A protein surface made largely of β-strands poses a mixed chemical problem: its backbone groups, greasy side chains and charges lie close together, and a binder must compensate for the water it strips from any polar group. Such is the site on our target, a bacterial gamma-butyrobetaine hydroxylase-like N-terminal domain-containing protein, and our binder is a nanobody. All structures and binding effects here come from computation, not from measurement.

Target sequence: MDPTPVEIRRVEDRELHITWTDGHQSILPNKYLRAHCACAMCVNELTGERVLNPRSIPEDVRAVEISLVGRYAVQIRWSDGHSTGIYPFERLRALCPCDACQKR

Starting nanobody: QVQLVESGGGLVQAGGSLRLSCAASGRSISNYNMAWFRQAPGKEREFVAAVDIGGRTYYADSVKGRFTISRDNAKNTVFLQMNSLKPEDTAVYYCAAAEGLGGAIIYFSDGYWGQGTQVTVSS

Here is the predicted structure of the unmutated complex.
């Protein structure tokens, strides 16, 4: 039912390209994706308030390592030292900035 | 270590059919998610179809209803039946194998890839 990733590529140290089981391709800029980390270091879990200052993220931040977490998420270790970011597949698809995904 | 060799490509008229084969060696494919990708000149590689360890199939929207992926674990071979071919299907087709955690998760970025077979569909 829900698409899942079939390929995740790091492109030009600037963005990730995710190809999904429905054939869709998401292009996710590194800084954008890093800024949307939902871990406890980036978001207050009790209030939902974002703790992370997005201006503190380096413009040249890149994904150093990408790992699968079970059957439902990826974990990304970022070049700024942040490694607690877990992105469920559903969230990654929801974050896709293309017109089709944003119109839903 | 898994080695993958694609075959069955060629030149075909639009509306025609081709059957691609991917012969695997080194290890049994029964423990691998298997997929076909394709790449046309000047374009990024795109997903075509996959079959996971449990036999569930997945298709890109552009090929649904026209292409069928299947696996024969006893022959260590994966197939792609391509019907109603269009000029837009022209590409090098690659077979890929990935160790999966099972289920619907399919991740081929660090998998094994064949060298590809050319499919050319003329109008």
């Amino acid at each position: 039912m829900d698409p899942t990733p079939v390929e995740i590529r790091r492109v030009e140290d600037r963005e990730l390209h995710i190809t999904w089981t429905d054939g869709h391709q998401s292009i996710l800029p590194n800084k954008y994706l890093r800024a949307h980390c939902a871990c406890a270091m980036c978001v207050n879990e009790l209030t939902g308030e974002r703790v992370l200052n997005p201006r503190s993220i380096p413009e040249d931040v890149r994904a150093v390592e990408i790992s699968l977490v079970g059957r439902y998420a990826v974990q990304i270790r970022w070049s700024d030292g942040h490694s607690t970011g877990i992105y469920p597949f559903e969230r990654l698809r929801a974050l896709c900035p293309c017109d089709a995904c944003q119109k839903r | 270590q898994v080695q993958l060799v694609e075959s069955g490509g060629g030149l075909v008229q639009a509306g025609g059919s081709l059957r691609l084969s991917c012969a695997a060696s080194g290890r049994s494919i029964s423990n691998y998610n298997m997929a076909w990708f394709r790449q046309a000149p000047g374009k990024e590689r795109e997903f075509v179809a996959a079959v996971d360890i449990g036999g569930r199939t997945y298709y890109a929207d552009s090929v649904k209803g026209r292409f069928t992926i299947s696996r024969d674990n006893a022959k260590n071979t994966v197939f792609l039946q391509m019907n109603s071919l269009k000029p837009e299907d022209t590409a090098v087709y690659y077979c890929a194998a990935a160790e999966g955690l099972g289920g619907a998760i399919i991740y081929f970025s660090d998998g094994y890839w064949g060298q590809g077979t050319q499919v050319t569909v003329s109008s």

Numbering runs sequentially along each chain and follows no antibody scheme. In the starting model, the binder's framework residues E44 and R45 form salt bridges with target R9 and E7, while its F37 and F47 rest against target V6. The binder's CDR3 loop, which includes positions 101 to 110, reaches target V6, I8, L68, R71 and F89. We compare each variant with the current lead, beginning with this design.

## Variant 1: S109D

How would you classify the effect of S109D on interface affinity: enhancing, neutral or detrimental?

Result: Strongly enhancing, the model predicts, and this variant becomes the current lead. Serine hydrogen-bonds to the backbone of target I8. Aspartate pairs with I8 backbone to backbone, lies against target R9, and makes both a salt bridge with target R10 and a hydrogen bond to its backbone. A carboxylate plausibly suits these arginines, though the whole pose also shifts, with binder F47 and Y58 leaving target T21.

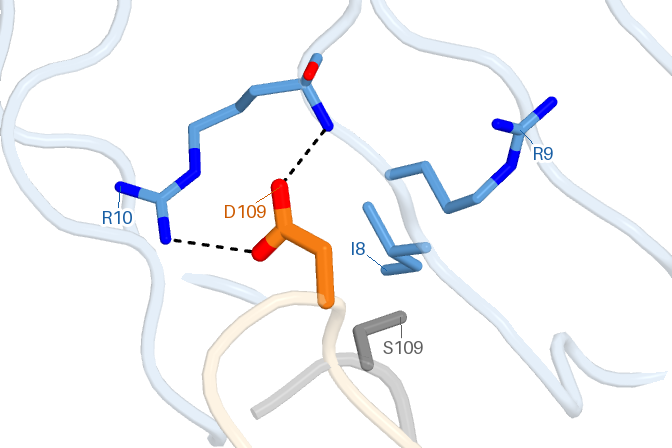
S109D beside target I8, R9 and R10, with the old binder laid onto the new pose, the old side chain gray, the new one orange and target residues blue. Throughout, dashed lines are the polar contacts of just the one model drawn; the text counts only contacts that most of the models share.

## Variant 2: Y107N

Does Y107N leave the binder's affinity intact?

Result: No, predicted affinity drops sharply. In the current lead, Y107 touches target V6 and forms backbone hydrogen bonds with V6 and I8, like an added β-strand. With asparagine, the binder cannot be placed reliably. Asparagine favors strands less than tyrosine does, so the side chain may matter by supporting the backbone's shape.

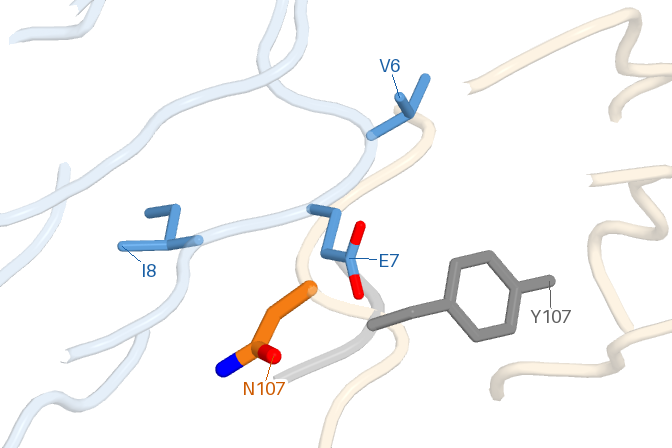
Y107N with target V6, E7 and I8.

## Variant 3: I106D

Claim: the I106D variant is a better binder than the current lead. Agree or disagree?

Result: Disagree; it is expected to bind far worse. I106 nestles among target P5, E7, I8, L68 and F89, whereas the aspartate variant has no dependable pose. A carboxylate here would probably give up its water for mostly greasy neighbors and an acid.

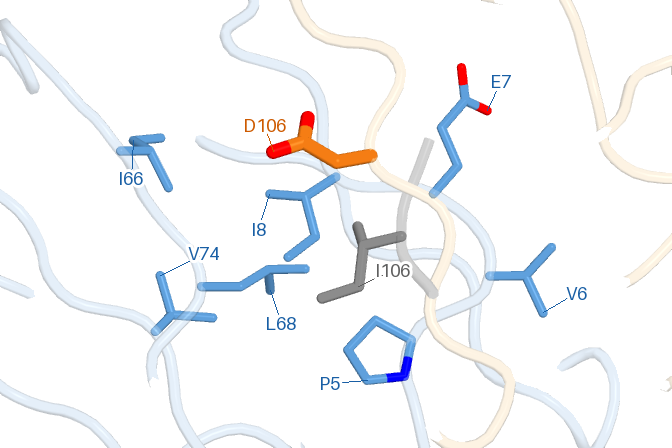
I106D among target P5, V6, E7, I8, I66, L68 and V74.

## Variant 4: F108W

Is F108W enhancing, neutral or detrimental?

Result: Severely detrimental in the prediction. F108 sits against the hydrophobic side chains of target I8, I66 and L68, and with tryptophan the model finds no convincing arrangement. Both residues are aromatic, so the likely trouble is fitting the larger indole ring into this space.

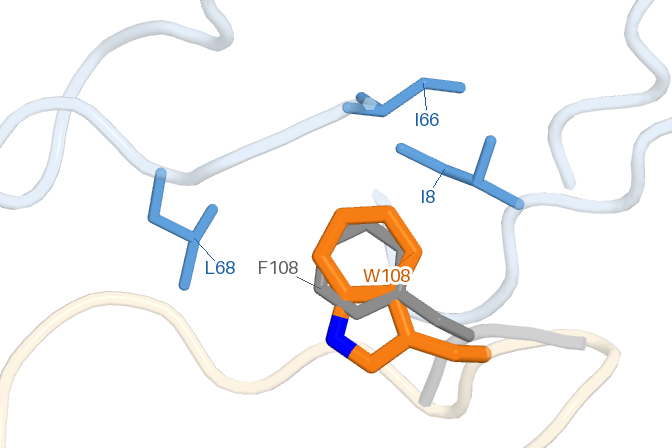
F108W with target I8, I66 and L68.

## Variant 5: A104K

Does affinity survive A104K?

Result: No, computed affinity falls. A104 makes a backbone hydrogen bond with target G70 and touches target R71 and F89. Lysine gives these up for a contact with target T4, while binder F108 picks up target S67. A long, positive side chain may be unwelcome so near R71.

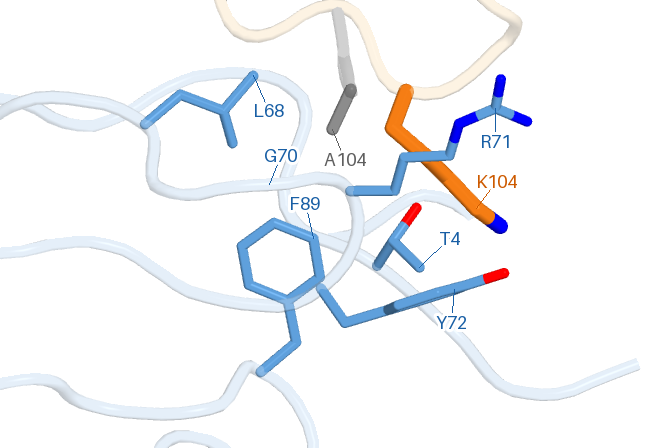
A104K with target T4, L68, G70, R71, Y72 and F89.

## Variant 6: D109Q

Claim: D109Q improves on the current lead. Do you agree?

Result: Disagree; predicted binding is much weaker. D109 engages target I8, R9 and R10, but the glutamine variant yields no trustworthy pose. Glutamine can still hydrogen-bond, yet it is longer and uncharged, so losing the salt bridge with R10 is a likely part of the cost.

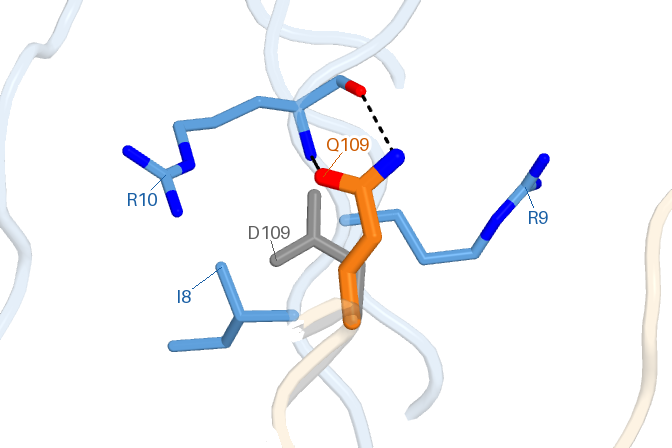
D109Q with target I8, R9 and R10.

## Variant 7: G102A

Where does G102A belong: enhancing, neutral or detrimental?

Result: Enhancing, by the model's estimate, and it joins S109D in the current lead. Glycine only grazes target R71, whereas alanine forms a hydrogen bond to it through the backbone. Binder L101 also reaches R71 and F108 gains target V74, although A104 leaves R71 and framework contacts with target Q25 lapse. A methyl group may steady this flexible stretch in a useful shape.

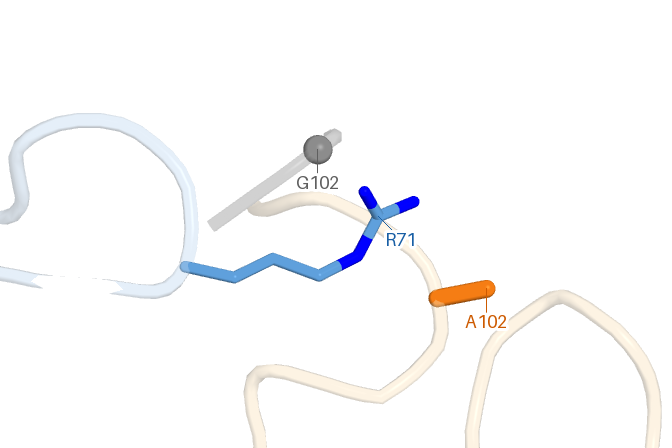
G102A beside target R71, with the old binder laid onto the new pose.

## Variant 8: L101Y and Y107M

Do L101Y and Y107M together leave affinity intact?

Result: No, modelled affinity drops. Position 101 trades target R71 for L68 while staying against G70, and M107 keeps the backbone bonds to target V6 and I8. Binder A102 loses its bond to R71 and F108 loses target V74, despite new contacts from binder A104 and R45. Methionine can apparently support the strand pairing, but we cannot apportion the loss between the edits.

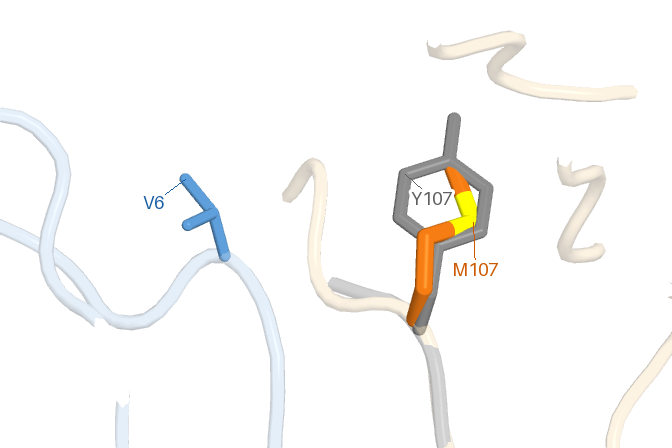
Y107M beside target V6.

## Variant 9: A104Q and I106V

Claim: the variant with A104Q and I106V binds better than the current lead. Agree or disagree?

Result: Agree, it is predicted to bind better, and both edits carry forward. A104 by now only skims target L68, G70 and R71, whereas glutamine hydrogen-bonds to the backbone of G70. Position 106, smaller but still branched and hydrophobic, moves from target I8 and F89 to P5 and L68. Binder I105 gains target V6. Either edit, or both, could be responsible.

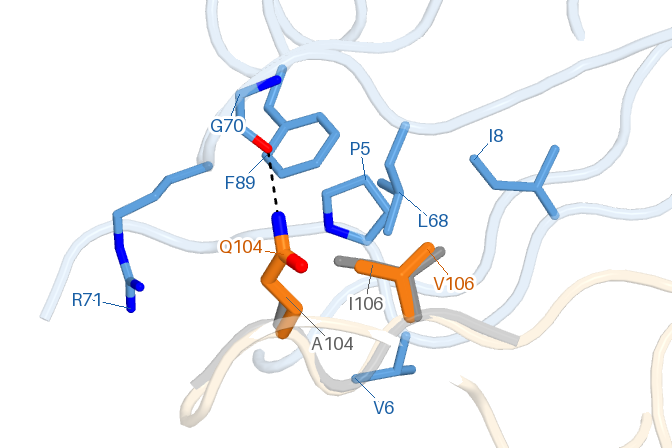
A104Q and I106V with target P5, V6, I8, L68, G70, R71 and F89.

## Variant 10: I105N

Would you call I105N enhancing, neutral or detrimental?

Result: Neutral in the prediction, so the current lead stays. Isoleucine leans on target V6, while asparagine only brushes P5 and V6. Since a polar replacement costs so little, this hydrophobic contact probably contributes little.

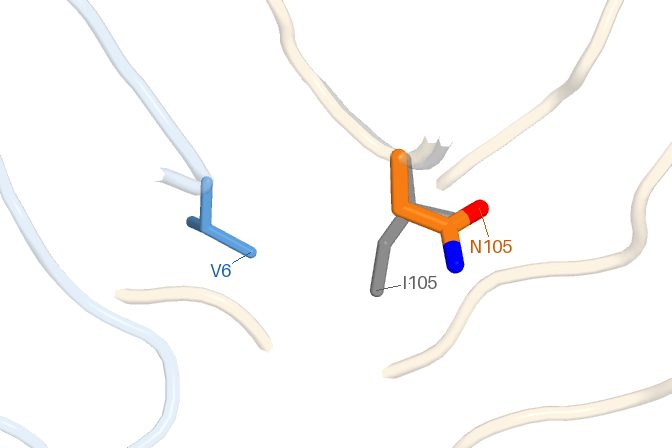
I105N beside target V6.

## Variant 11: Q104S and D109Q

Is affinity preserved with Q104S and D109Q?

Result: No, it is expected to fall steeply. The shorter S104 loses the hydrogen bond to target G70. Q109 keeps the bonds to the backbones of target I8 and R10 but forfeits the salt bridge and close fit with R10. Binder L101 gains a contact with G70. D109Q was already very costly alone in the earlier prediction, so the share due to Q104S is unclear.

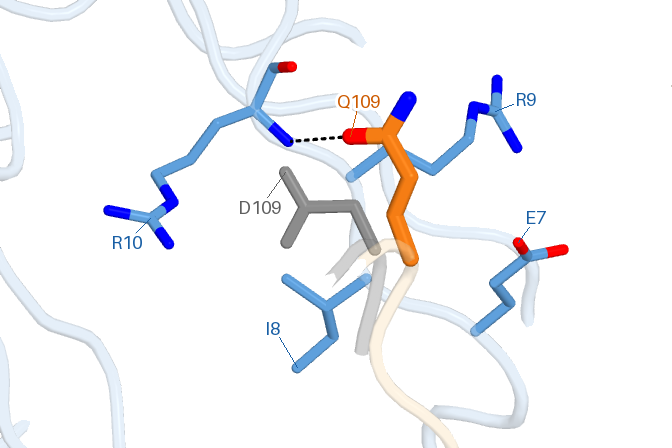
D109Q with target E7, I8, R9 and R10.

## Variant 12: A102P and Y107S

Claim: A102P with Y107S makes a better binder. Agree or disagree?

Result: Disagree; the model has it binding far worse. P102 loses the bond to target R71 and makes no lasting contact. S107 no longer pairs with target V6 and I8, and binder F108 slips off target S67. Proline may force an unsuitable bend, and serine, like asparagine, may support the strand poorly; this variant cannot separate the two.

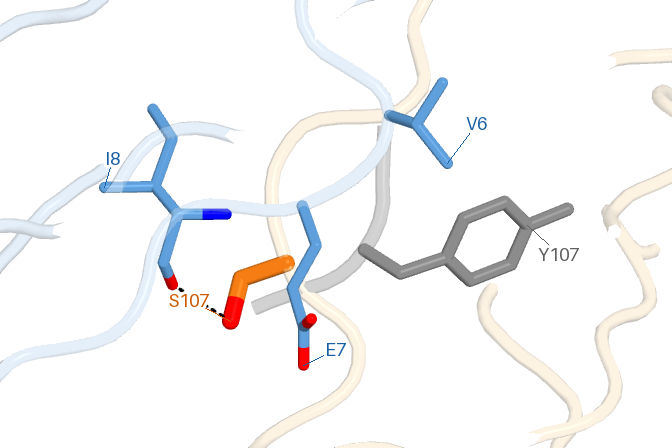
Y107S with target V6, E7 and I8.

## Variant 13: D110I

How should we classify D110I: enhancing, neutral or detrimental?

Result: Highly detrimental, as computed. Like its neighbor D109, D110 forms a salt bridge with target R10. Isoleucine cannot, and the predicted pose becomes uncertain. This suggests that the arginine is best met by both acids.

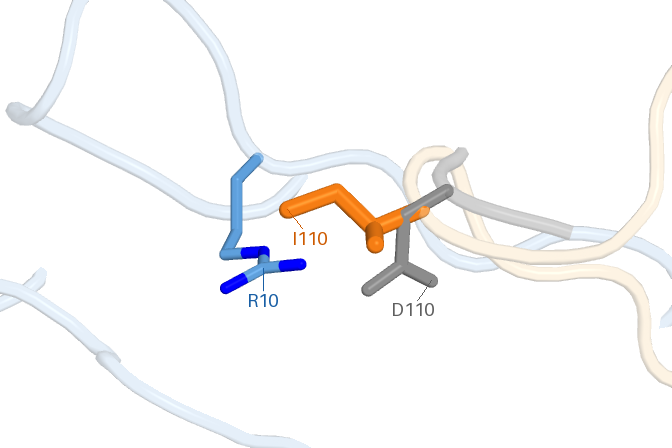
D110I beside target R10.

## Variant 14: I105L

Does I105L leave affinity intact?

Result: Yes, predicted affinity is about the same, and the current lead is unchanged. Leucine exchanges isoleucine's contact with target V6 for a glancing approach to P5 and V6. With asparagine behaving similarly, position 105 looks tolerant of both shape and polarity.

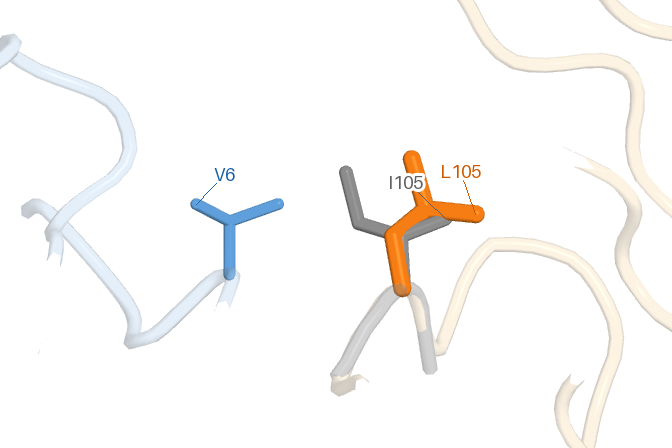
I105L beside target V6.

## Variant 15: F108I and D109I

Claim: F108I with D109I outperforms the current lead. Do you agree?

Result: Disagree; expected binding is far poorer, and no reliable pose emerges. In the current lead, F108 spans target I8, I66, S67, L68 and V74, which a smaller, branched side chain may not cover. D109I also removes a salt bridge with target R10. Either change could account for the loss.

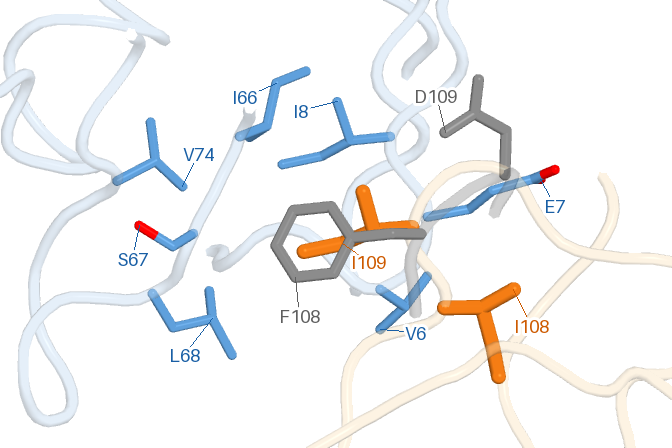
F108I and D109I with target V6, E7, I8, I66, S67, L68 and V74.

## Variant 16: V106D

Is the effect of V106D enhancing, neutral or detrimental?

Result: Strongly detrimental in the model. Valine rests against target P5 and L68, and aspartate again leaves the binder without a credible placement. The two side chains are similar in size, which points to charge in a greasy setting as the problem, perhaps along with aspartate's weak preference for strands.

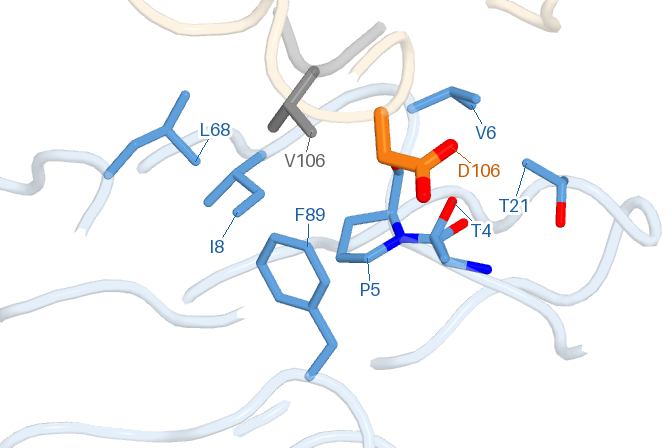
V106D with target T4, P5, V6, I8, T21, L68 and F89, the variant laid onto the earlier design's pose.

## Variant 17: D109N

Does the binder keep its affinity with D109N?

Result: No, predicted affinity declines. Asparagine retains the bonds to the backbones of target I8 and R10, and the contact with R9. It loses the salt bridge and snug contact with R10, and binder F108 leaves target S67. Because asparagine nearly matches aspartate in shape, this is our cleanest indication that the charge itself matters.

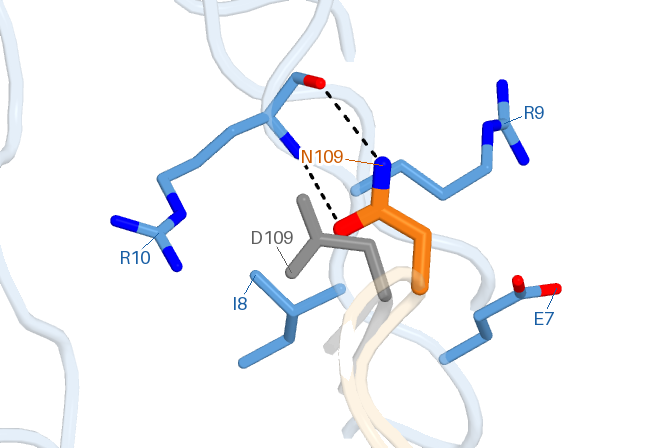
D109N with target E7, I8, R9 and R10.

## Variant 18: D109L

Claim: the D109L variant is a better binder than the current lead. Agree or disagree?

Result: Disagree; it is predicted to bind much worse, with no well-defined pose. Leucine branches as aspartate does but offers target R10 neither a charge nor a side-chain hydrogen bond. That may explain why it fares worse than asparagine.

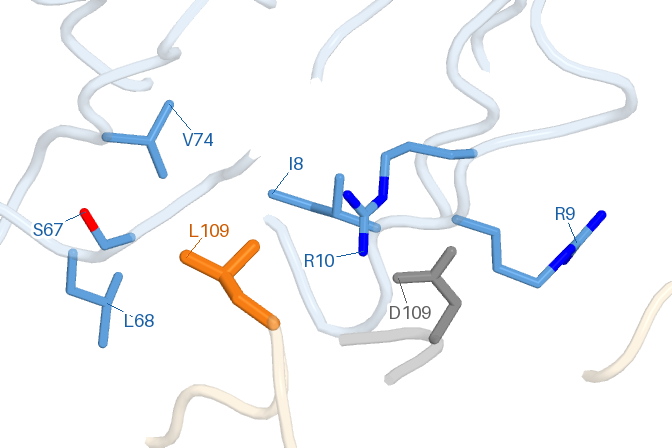
D109L with target I8, R9, R10, S67, L68 and V74, the variant laid onto the earlier design's pose.

## What this target wants

The best design overall is variant 9, which carries G102A, A104Q, I106V and S109D. Its interface is modelled with confidence, and it is predicted to bind far better than the starting nanobody.

Final sequence: QVQLVESGGGLVQAGGSLRLSCAASGRSISNYNMAWFRQAPGKEREFVAAVDIGGRTYYADSVKGRFTISRDNAKNTVFLQMNSLKPEDTAVYYCAAAEGLAGQIVYFDDGYWGQGTQVTVSS

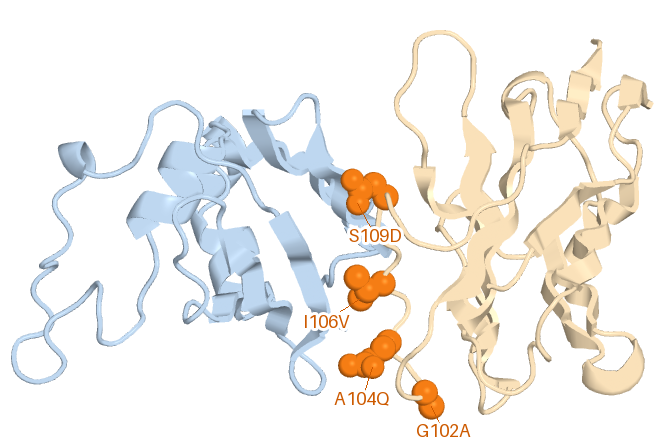
The final complex, with the target pale blue, the binder pale orange and the side chains that differ from the start as orange spheres.

The predictions favor a CDR3 that pairs with the target's strand at V6 and I8 through the backbone of binder positions 107 and 109, with tyrosine at 107. They favor a branched hydrophobic residue at 106, facing target P5 and L68, and phenylalanine at 108, covering target I8, I66, L68 and V74. Aspartates at both 109 and 110 answer target R10.

Toward target R71 and G70, the favored choices are alanine at 102 and glutamine at 104, the latter tested only alongside I106V. Position 105 has room for variation. The framework salt bridges from binder E44 and R45 to target R9 and E7 persist, though no edit tests them.

The predictions argue against an acid at 106, a small polar residue at 107, tryptophan at 108 and lysine at 104, and against giving up the negative charge at either 109 or 110.